Biochemist: The target is citrate lyase holo-[acyl-carrier protein] synthase from Dethiosulfovibrio.

Target sequence: MGYESMDLILAAREARWNLRKQLSRTYGKPVLSLSMTVPGPDKSAPGIFWALRVISDEVEKTLGYVLSRRSDLDGSDGPSVHWVVDLSGRELKKKALAIEESHGLGRIADLDVLDENGAPLGRSDLGFPPRRCLICDRPAKECSYCRRHGLSELLEAIEGILEKSGWRE

Starting binder: QRLIYVRPFIRFIFEQYSGAPAEEKFRLAEEEWREYFRRRGIDPDSPESRDNRRLVMSLLDDALDFFGIR

Modelled complex:
């Protein structure tokens, strides 16, 4: 494990951040970004790509017309899709949260919103509780921040979610 | 060492605080980032500074995840 390999993931994450800001500036409209919750260095397992496609299809059914769609399926930090949407940021975040909460794959999908001014909208801005950890009943950020669960345990939980949702190798 | 580039800043945190657990690294990174802005007379709580902090903390999280640091 070397800093060079870490740097590839960080560079891809930074590029994703810059793309979201660029889309926000260009359109002056909210941006919805889908990425997958994948711990550890391997961000691109076939099941993750499949899950991204399933969730992105659900997003597009929910949104209908979008002003722009940008996908990155080759990023070192895993696949992502971005939509510029002619809704208010709050309406867009409500739709994103509905998918995260109700869809079987929603627990491993991150649907992030920049509002019409380019500011991030979180669950608390809409009065929603924080996401639940994949393993326990604690807030997901608390478990991640404290590194409470091991990598293999997290990957097994993700594999279970994929299999329950219909993924097969 | 320049602290305005986010990836070099992450490397600095890992080198300077190599023995610190993840929670401590987050706390120290916040302190270092704020002090960098203060030394230069830049408001660390401006919207632009807050955006940079969010990116820094997101990348720190990714680096800790990559190395499996607890």
């Amino acid at each position: 494990m070397g800093y060079e390999s870490m740097d590839l993931i960080l560079a891809a994450r930074e590029a994703r951040w810059n793309l979201r800001k660029q889309l926000s500036r260009t359109y002056g409209k909210p941006v919805l970004s889908l990425s997958m919750t994948v711990p550890g260095p391997d961000k691109s397992a076939p099941g993750i790509f499949w899950a991204l496609r399933v969730i992105s299809d659900e997003v597009e059914k929910t949104l209908g017309y979008v002003l722009s769609r940008r996908s990155d399926l080759d990023g070192s930090d895993g696949p992502s899709v971005h939509w510029v949407v002619d809704l208010s940021g709050r309406e867009l975040k409500k739709k994103a949260l509905a998918i995260e909460e109700s869809h079987g794959l929603g627990r491993i999908a991150d649907l992030d919103v920049l509002d019409e001014n380019g500011a991030p909208l979180g669950r608390s801005d809409l009065g929603f509780p924080p996401r639940r950890c994949l393993i326990c009943d604690r807030p997901a950020k608390e478990c991640s921040y404290c590194r409470r669960h091991g990598l293999s345990e997290l990957l097994e939980a993700i594999e279970g979610i994929l299999e329950k949702s219909g993924w097969r190798e | 060492q320049r602290l305005i580039y986010v990836r070099p800043f992450i490397r600095f945190i890992f080198e300077q605080y190599s023995g610190a657990p993840a929670e401590e690294k987050f706390r120290l990174a916040e302190e270092e980032w704020r002090e960098y802005f203060r030394r230069r007379g830049i408001d660390p709580d401006s919207p632009e500074s807050r955006d940079n902090r969010r990116l820094v903390m997101s990348l720190l999280d990714d680096a800790l995840d990559f190395f499996g640091i607890r």

Structural biologist: All structures and binding changes here are computed predictions, not measurements.

Biochemist: Judge the F26W/F67L mutant: does predicted binding drop?

Structural biologist: Yes, steeply, so the starting design stays. The binder's Phe26 in helix 2 rests against target Tyr145, and its Phe67 in helix 3 against target Gly2, Tyr3 and Met6. The mutant has no reliable pose, and neither substitution can be singled out.

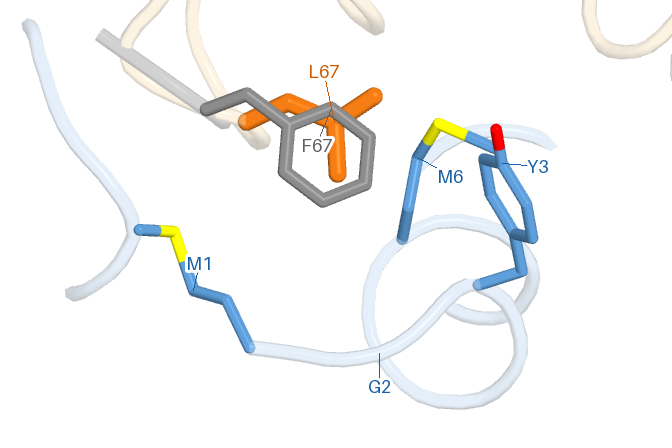
F67L, overlaid on the earlier pose, near Gly2, Tyr3 and Met6, with the old side chain gray, the new one orange and target residues blue. Dashes in these pictures mark polar contacts in a single prediction; a bond that most other predictions lack is treated as absent in the text.

Biochemist: Rate D62A as positive, negative or null for predicted affinity.

Structural biologist: Positive, most likely, and it becomes the best design so far. Alanine gives up a salt bridge from helix 3 to target Arg13, only grazing that residue, Ile9 and Leu10. But binder Ser58 now hydrogen-bonds to Arg13, so the smaller side chain may let the arginine settle better.

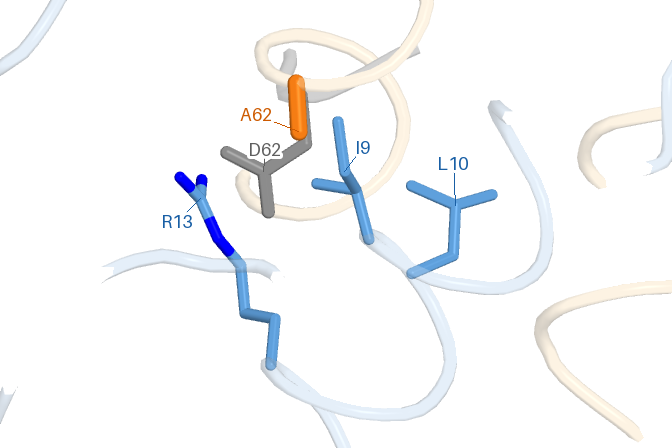
D62A beside target Ile9, Leu10 and Arg13.

Biochemist: Assuming L64I were added, would it beat that design?

Structural biologist: Most likely, yes, so it carries forward with D62A. Both side chains lie against target Arg147, while binder Arg54 regains a contact with target Trp17 lost with D62A. Isoleucine's branching may seat helix 3 better, though the contacts reveal little.

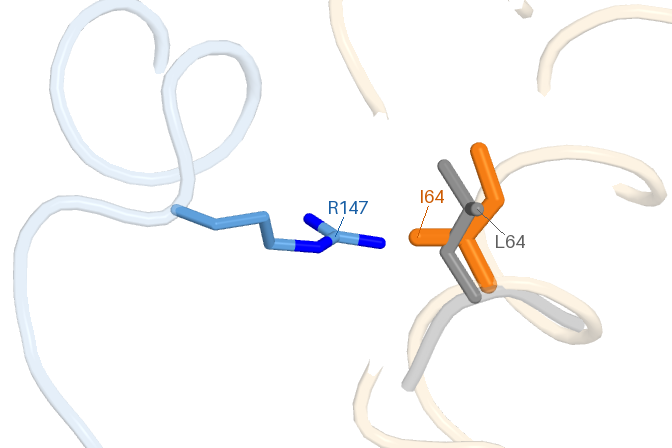
L64I beside target Arg147.

Biochemist: Does R7K lower predicted binding?

Structural biologist: Yes, it drops. Binder Arg7 in helix 1 touches target Leu10 and Ala11 and forms a salt bridge with Glu14. Lysine meets only target Asp7, and binder Ile10 and Arg11 lose their contacts too. Positive charge alone seems insufficient.

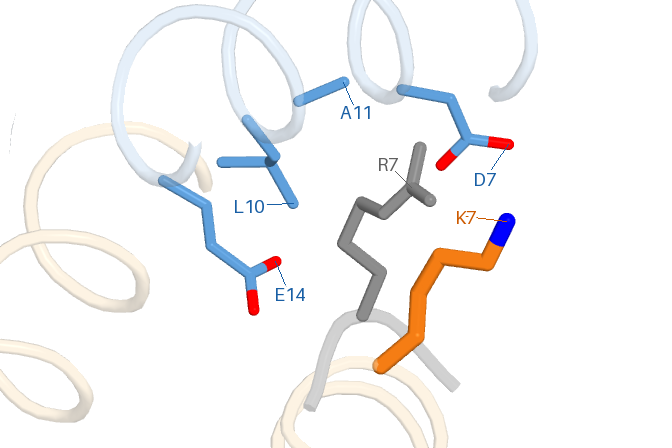
R7K with target Asp7, Leu10, Ala11 and Glu14.

Biochemist: Is D65Q positive, negative or null?

Structural biologist: Strongly negative in the prediction. Glutamine keeps helix 3's contact with target Pro39 and its hydrogen bond to the Gly40 backbone, but loses the salt bridge to Lys43. Binder Asp61 also loses a hydrogen bond to target Arg147. This spot probably needs a short, charged side chain.

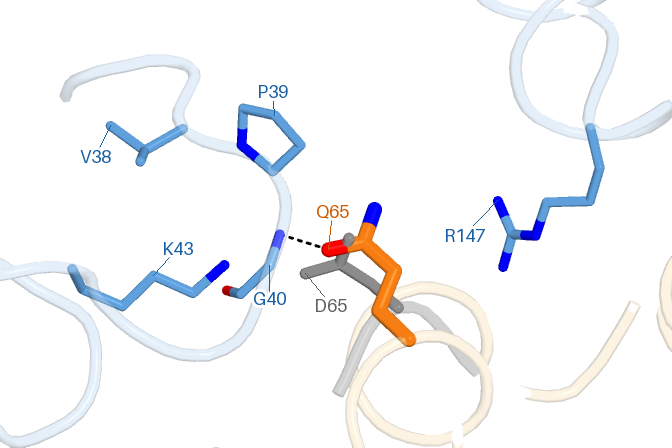
D65Q with target Pro39, Gly40, Lys43 and Arg147.

Biochemist: Would D51E beat the best design so far?

Structural biologist: Probably not; they'd be about even, so aspartate stays. The longer glutamate loses helix 3's salt bridge to target Lys21 and just brushes Trp17, Lys21 and Pro120. That bridge apparently contributes little.

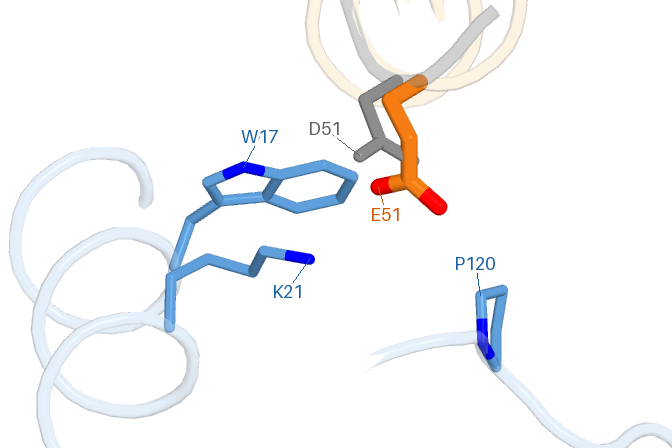
D51E near target Trp17, Lys21 and Pro120.

Biochemist: Judge I10M/A62M: does modelled binding drop?

Structural biologist: Yes, sharply. Before, the binder's Ile10 meets target Leu10 and its Ala62 meets target Arg13. With both methionines, the binder can't be placed with confidence, and this pair alone can't show which is responsible.

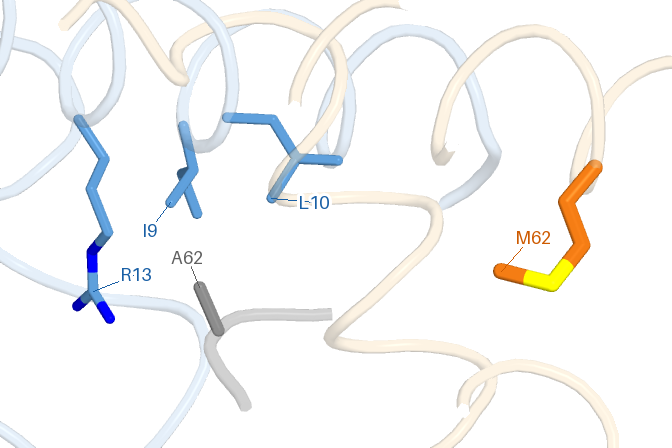
A62M, overlaid on the earlier pose, near target Ile9, Leu10 and Arg13.

Biochemist: How does I64D rate for affinity?

Structural biologist: Negative, most likely. Aspartate swaps isoleucine's packing against target Arg147 for a salt bridge, but binder Asp61 loses its own bridge and hydrogen bond to that arginine. The acids may compete for one partner, making a nonpolar side chain preferable here.

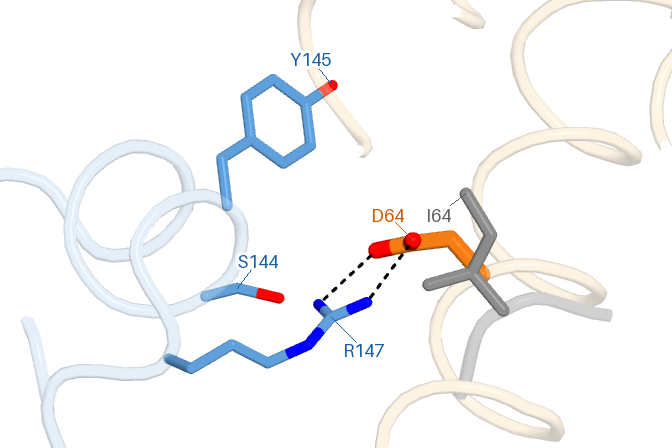
I64D with target Ser144, Tyr145 and Arg147.

Biochemist: Would I10M alone outperform the best design so far?

Structural biologist: Probably not; it would fall far short. Flexible methionine makes no lasting target contact, whereas the stiffer, branched isoleucine holds helix 1 against target Leu10. This could account for the double methionine result, leaving A62M's own effect unknown.

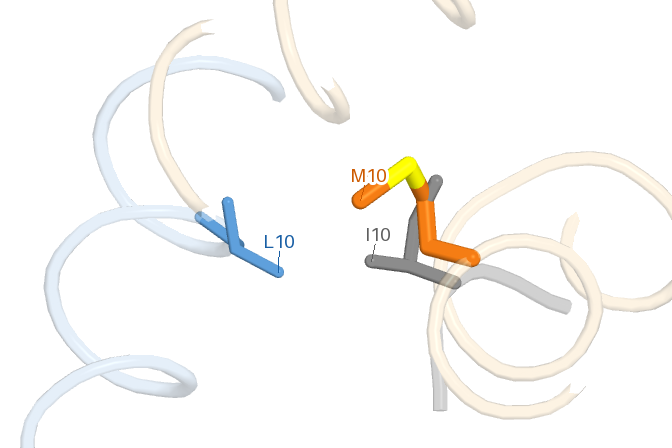
I10M beside target Leu10.

Biochemist: Does predicted binding fall with F66Y?

Structural biologist: No, it holds about steady, and phenylalanine stays. Either ring on helix 3 nestles against target Ser5, Met6, Ile9 and Pro41. The added hydroxyl finds no hydrogen-bond partner on the target and seems merely tolerated.

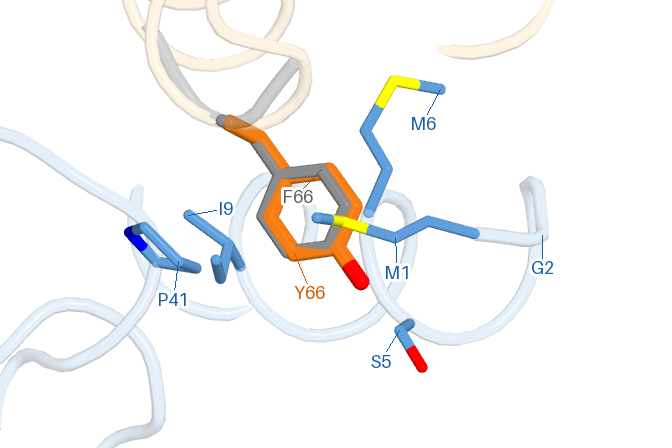
F66Y among target Ser5, Met6, Ile9 and Pro41.

Biochemist: Rate R7Y: positive, negative or null?

Structural biologist: Negative, most likely. Tyrosine touches target Tyr3 and Met6 and hydrogen-bonds to Asp7, but abandons Leu10, Ala11 and the Glu14 salt bridge. As with lysine, binder Ile10 loses its contact, suggesting that arginine helps position helix 1.

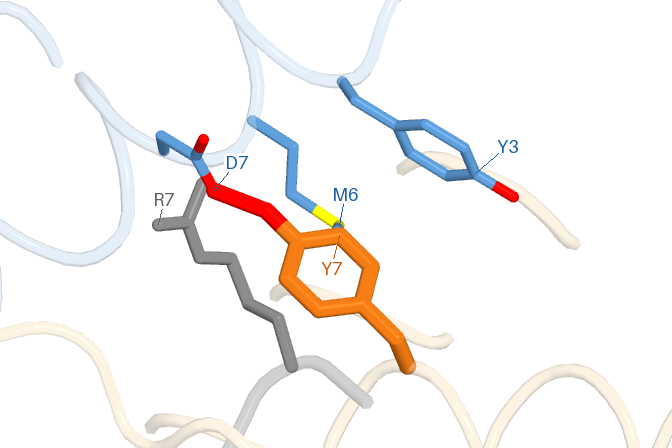
R7Y near target Tyr3, Met6 and Asp7, with the old binder overlaid on the new pose.

Biochemist: If A63K/R70E were built, would it beat the best design so far?

Structural biologist: Probably not; it would fall short. Lys63 touches target Met6 as alanine does, but binder Ile10 and Arg11 lose their contacts. At the binder's tail, glutamate forfeits Arg70's hydrogen bonds to the backbone of target Arg147 and Arg148. Either substitution could be responsible.

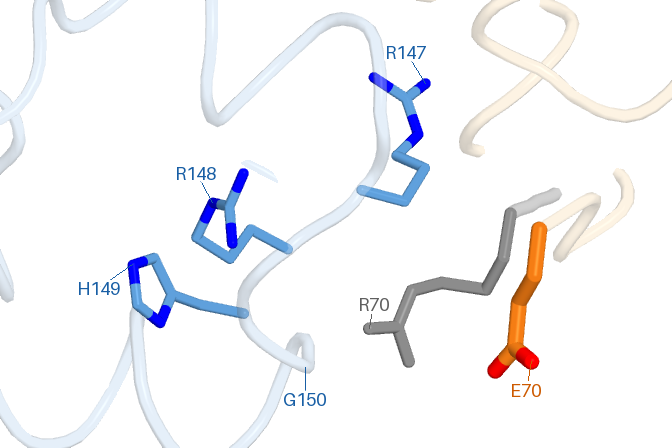
R70E near target Arg147, Arg148 and His149.

Biochemist: Judge A63I: does predicted binding drop?

Structural biologist: Yes, by a lot. Isoleucine reaches target Leu10 as well as Met6, yet binder Ile10 loses that same leucine, and binder Arg11 loses target Tyr3. Extra bulk on helix 3 seems to crowd out helix 1.

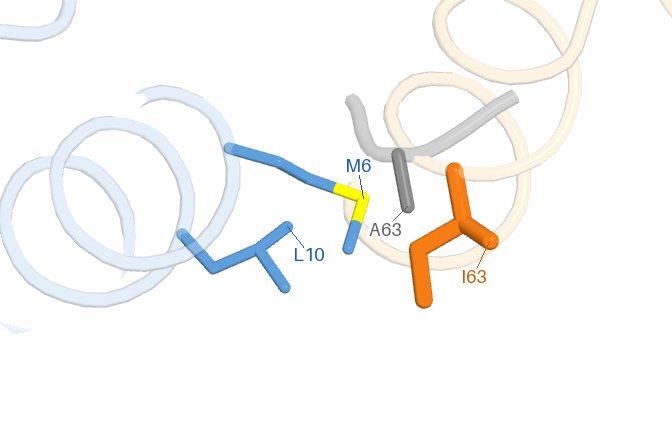
A63I beside target Met6 and Leu10.

Biochemist: Is F26R/A63V positive, negative or null for affinity?

Structural biologist: Negative, most likely. Arg26 keeps phenylalanine's contact with target Tyr145, while Val63 adds target Leu10 to Met6. Binder Ile10 and Arg11 again lose contacts, which fits crowding at position 63, though F26R may contribute.

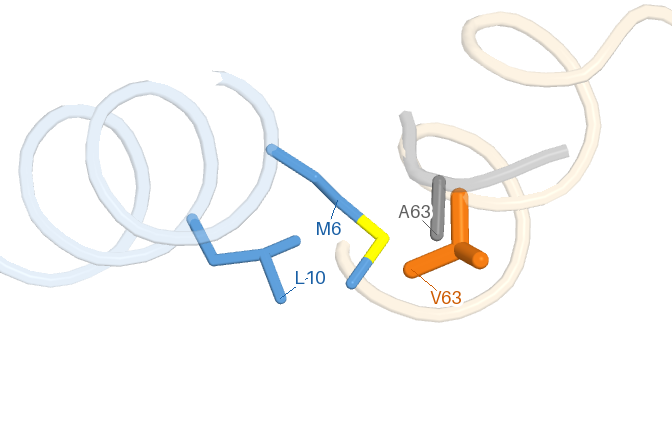
A63V beside target Met6 and Leu10.

Biochemist: Would I69K improve on the best design so far?

Structural biologist: Probably not; it would come out behind. Ile69 in the binder's tail only skims target Arg147, and lysine finds no stable partner. Neighbouring Arg70 loses its hydrogen bond to the Arg147 backbone, so isoleucine may help by positioning the tail.

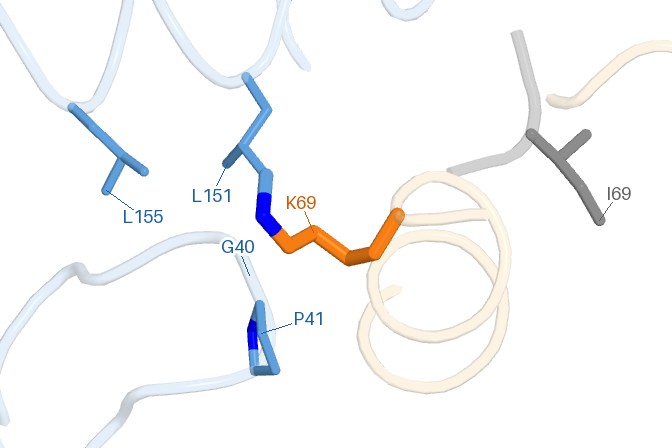
I69K near target Gly40, Pro41, Leu151 and Leu155, with the old binder overlaid on the new pose.

Biochemist: Does F14L/F66H reduce predicted binding?

Structural biologist: No, it climbs, making this the best design so far. In helix 1, Phe14 hardly reaches target Tyr3, whereas leucine sits against Met6. His66 loses target Pro41 but keeps Ser5, Met6 and Ile9, adding hydrogen bonds to Ser5 and the backbone of Gly2 and Met6. Both plausibly suit the start of this target helix, but their effects can't be separated.

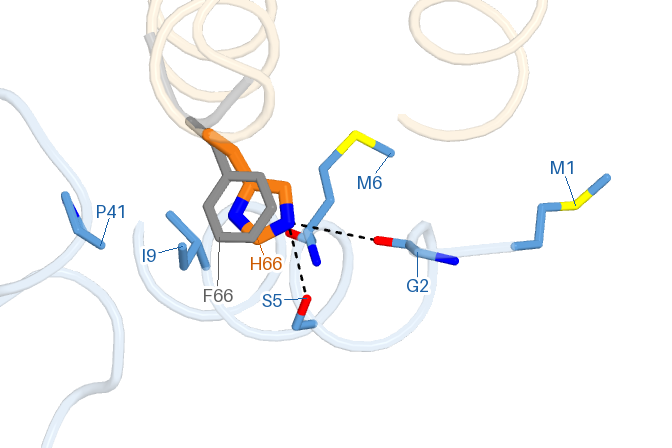
F66H among target Gly2, Ser5, Met6, Ile9 and Pro41.

Biochemist: Rate L55T for predicted affinity.

Structural biologist: Negative, most likely, so leucine stays. From helix 3 it spans target Glu14 and Trp17, while threonine reaches only Trp17. Binder Ser58 and Leu59 gain contact with the tryptophan, but apparently can't make up for the smaller, more polar side chain.

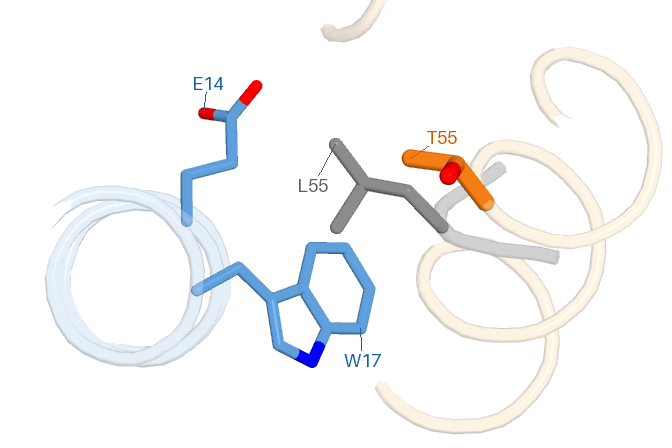
L55T beside target Glu14 and Trp17.

Biochemist: Which design is best overall?

Structural biologist: The one carrying F14L/D62A/L64I/F66H, predicted with a confident interface to bind far better than the starting design.

Final binder: QRLIYVRPFIRFILEQYSGAPAEEKFRLAEEEWREYFRRRGIDPDSPESRDNRRLVMSLLDAAIDHFGIR

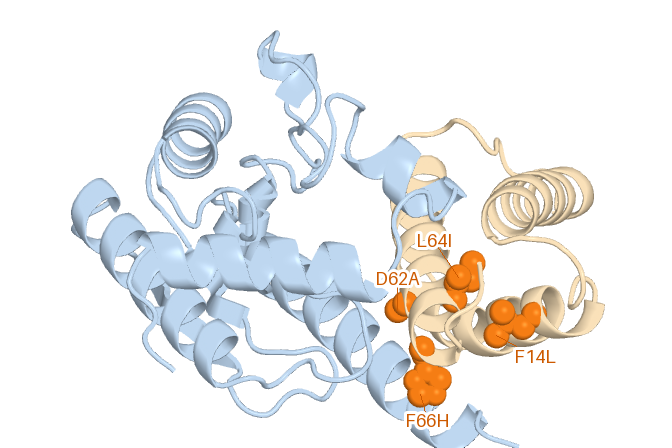
The final complex, with the target pale blue, the binder pale orange and side chains that differ from the start as orange spheres.

Biochemist: What does this target want from a binder?

Structural biologist: Along the target's first helix, the predictions favor Arg7 pairing with target Glu14, Ile10 against target Leu10, and Leu55 over target Trp17. They favor alanine at binder positions 62 and 63, apparently leaving room for Ser58 to bond with target Arg13 and for helix 1 to sit close. Leu14 and His66 are favored as a pair around target Met6.

At the target's loops, they favor Asp65 facing Lys43, and acidic Asp61 with nonpolar Ile64 sharing Arg147. Ile69 seems useful in the tail, while Phe26, Phe67 and Arg70 make contacts but are never changed alone.

They disfavor bulk at binder position 63, methionine at 10, lysine or tyrosine at 7, a competing acid at 64, neutral glutamine at 65, threonine at 55 and lysine at 69. A new contact or salt bridge can cost more than it gains when it displaces a neighbour's.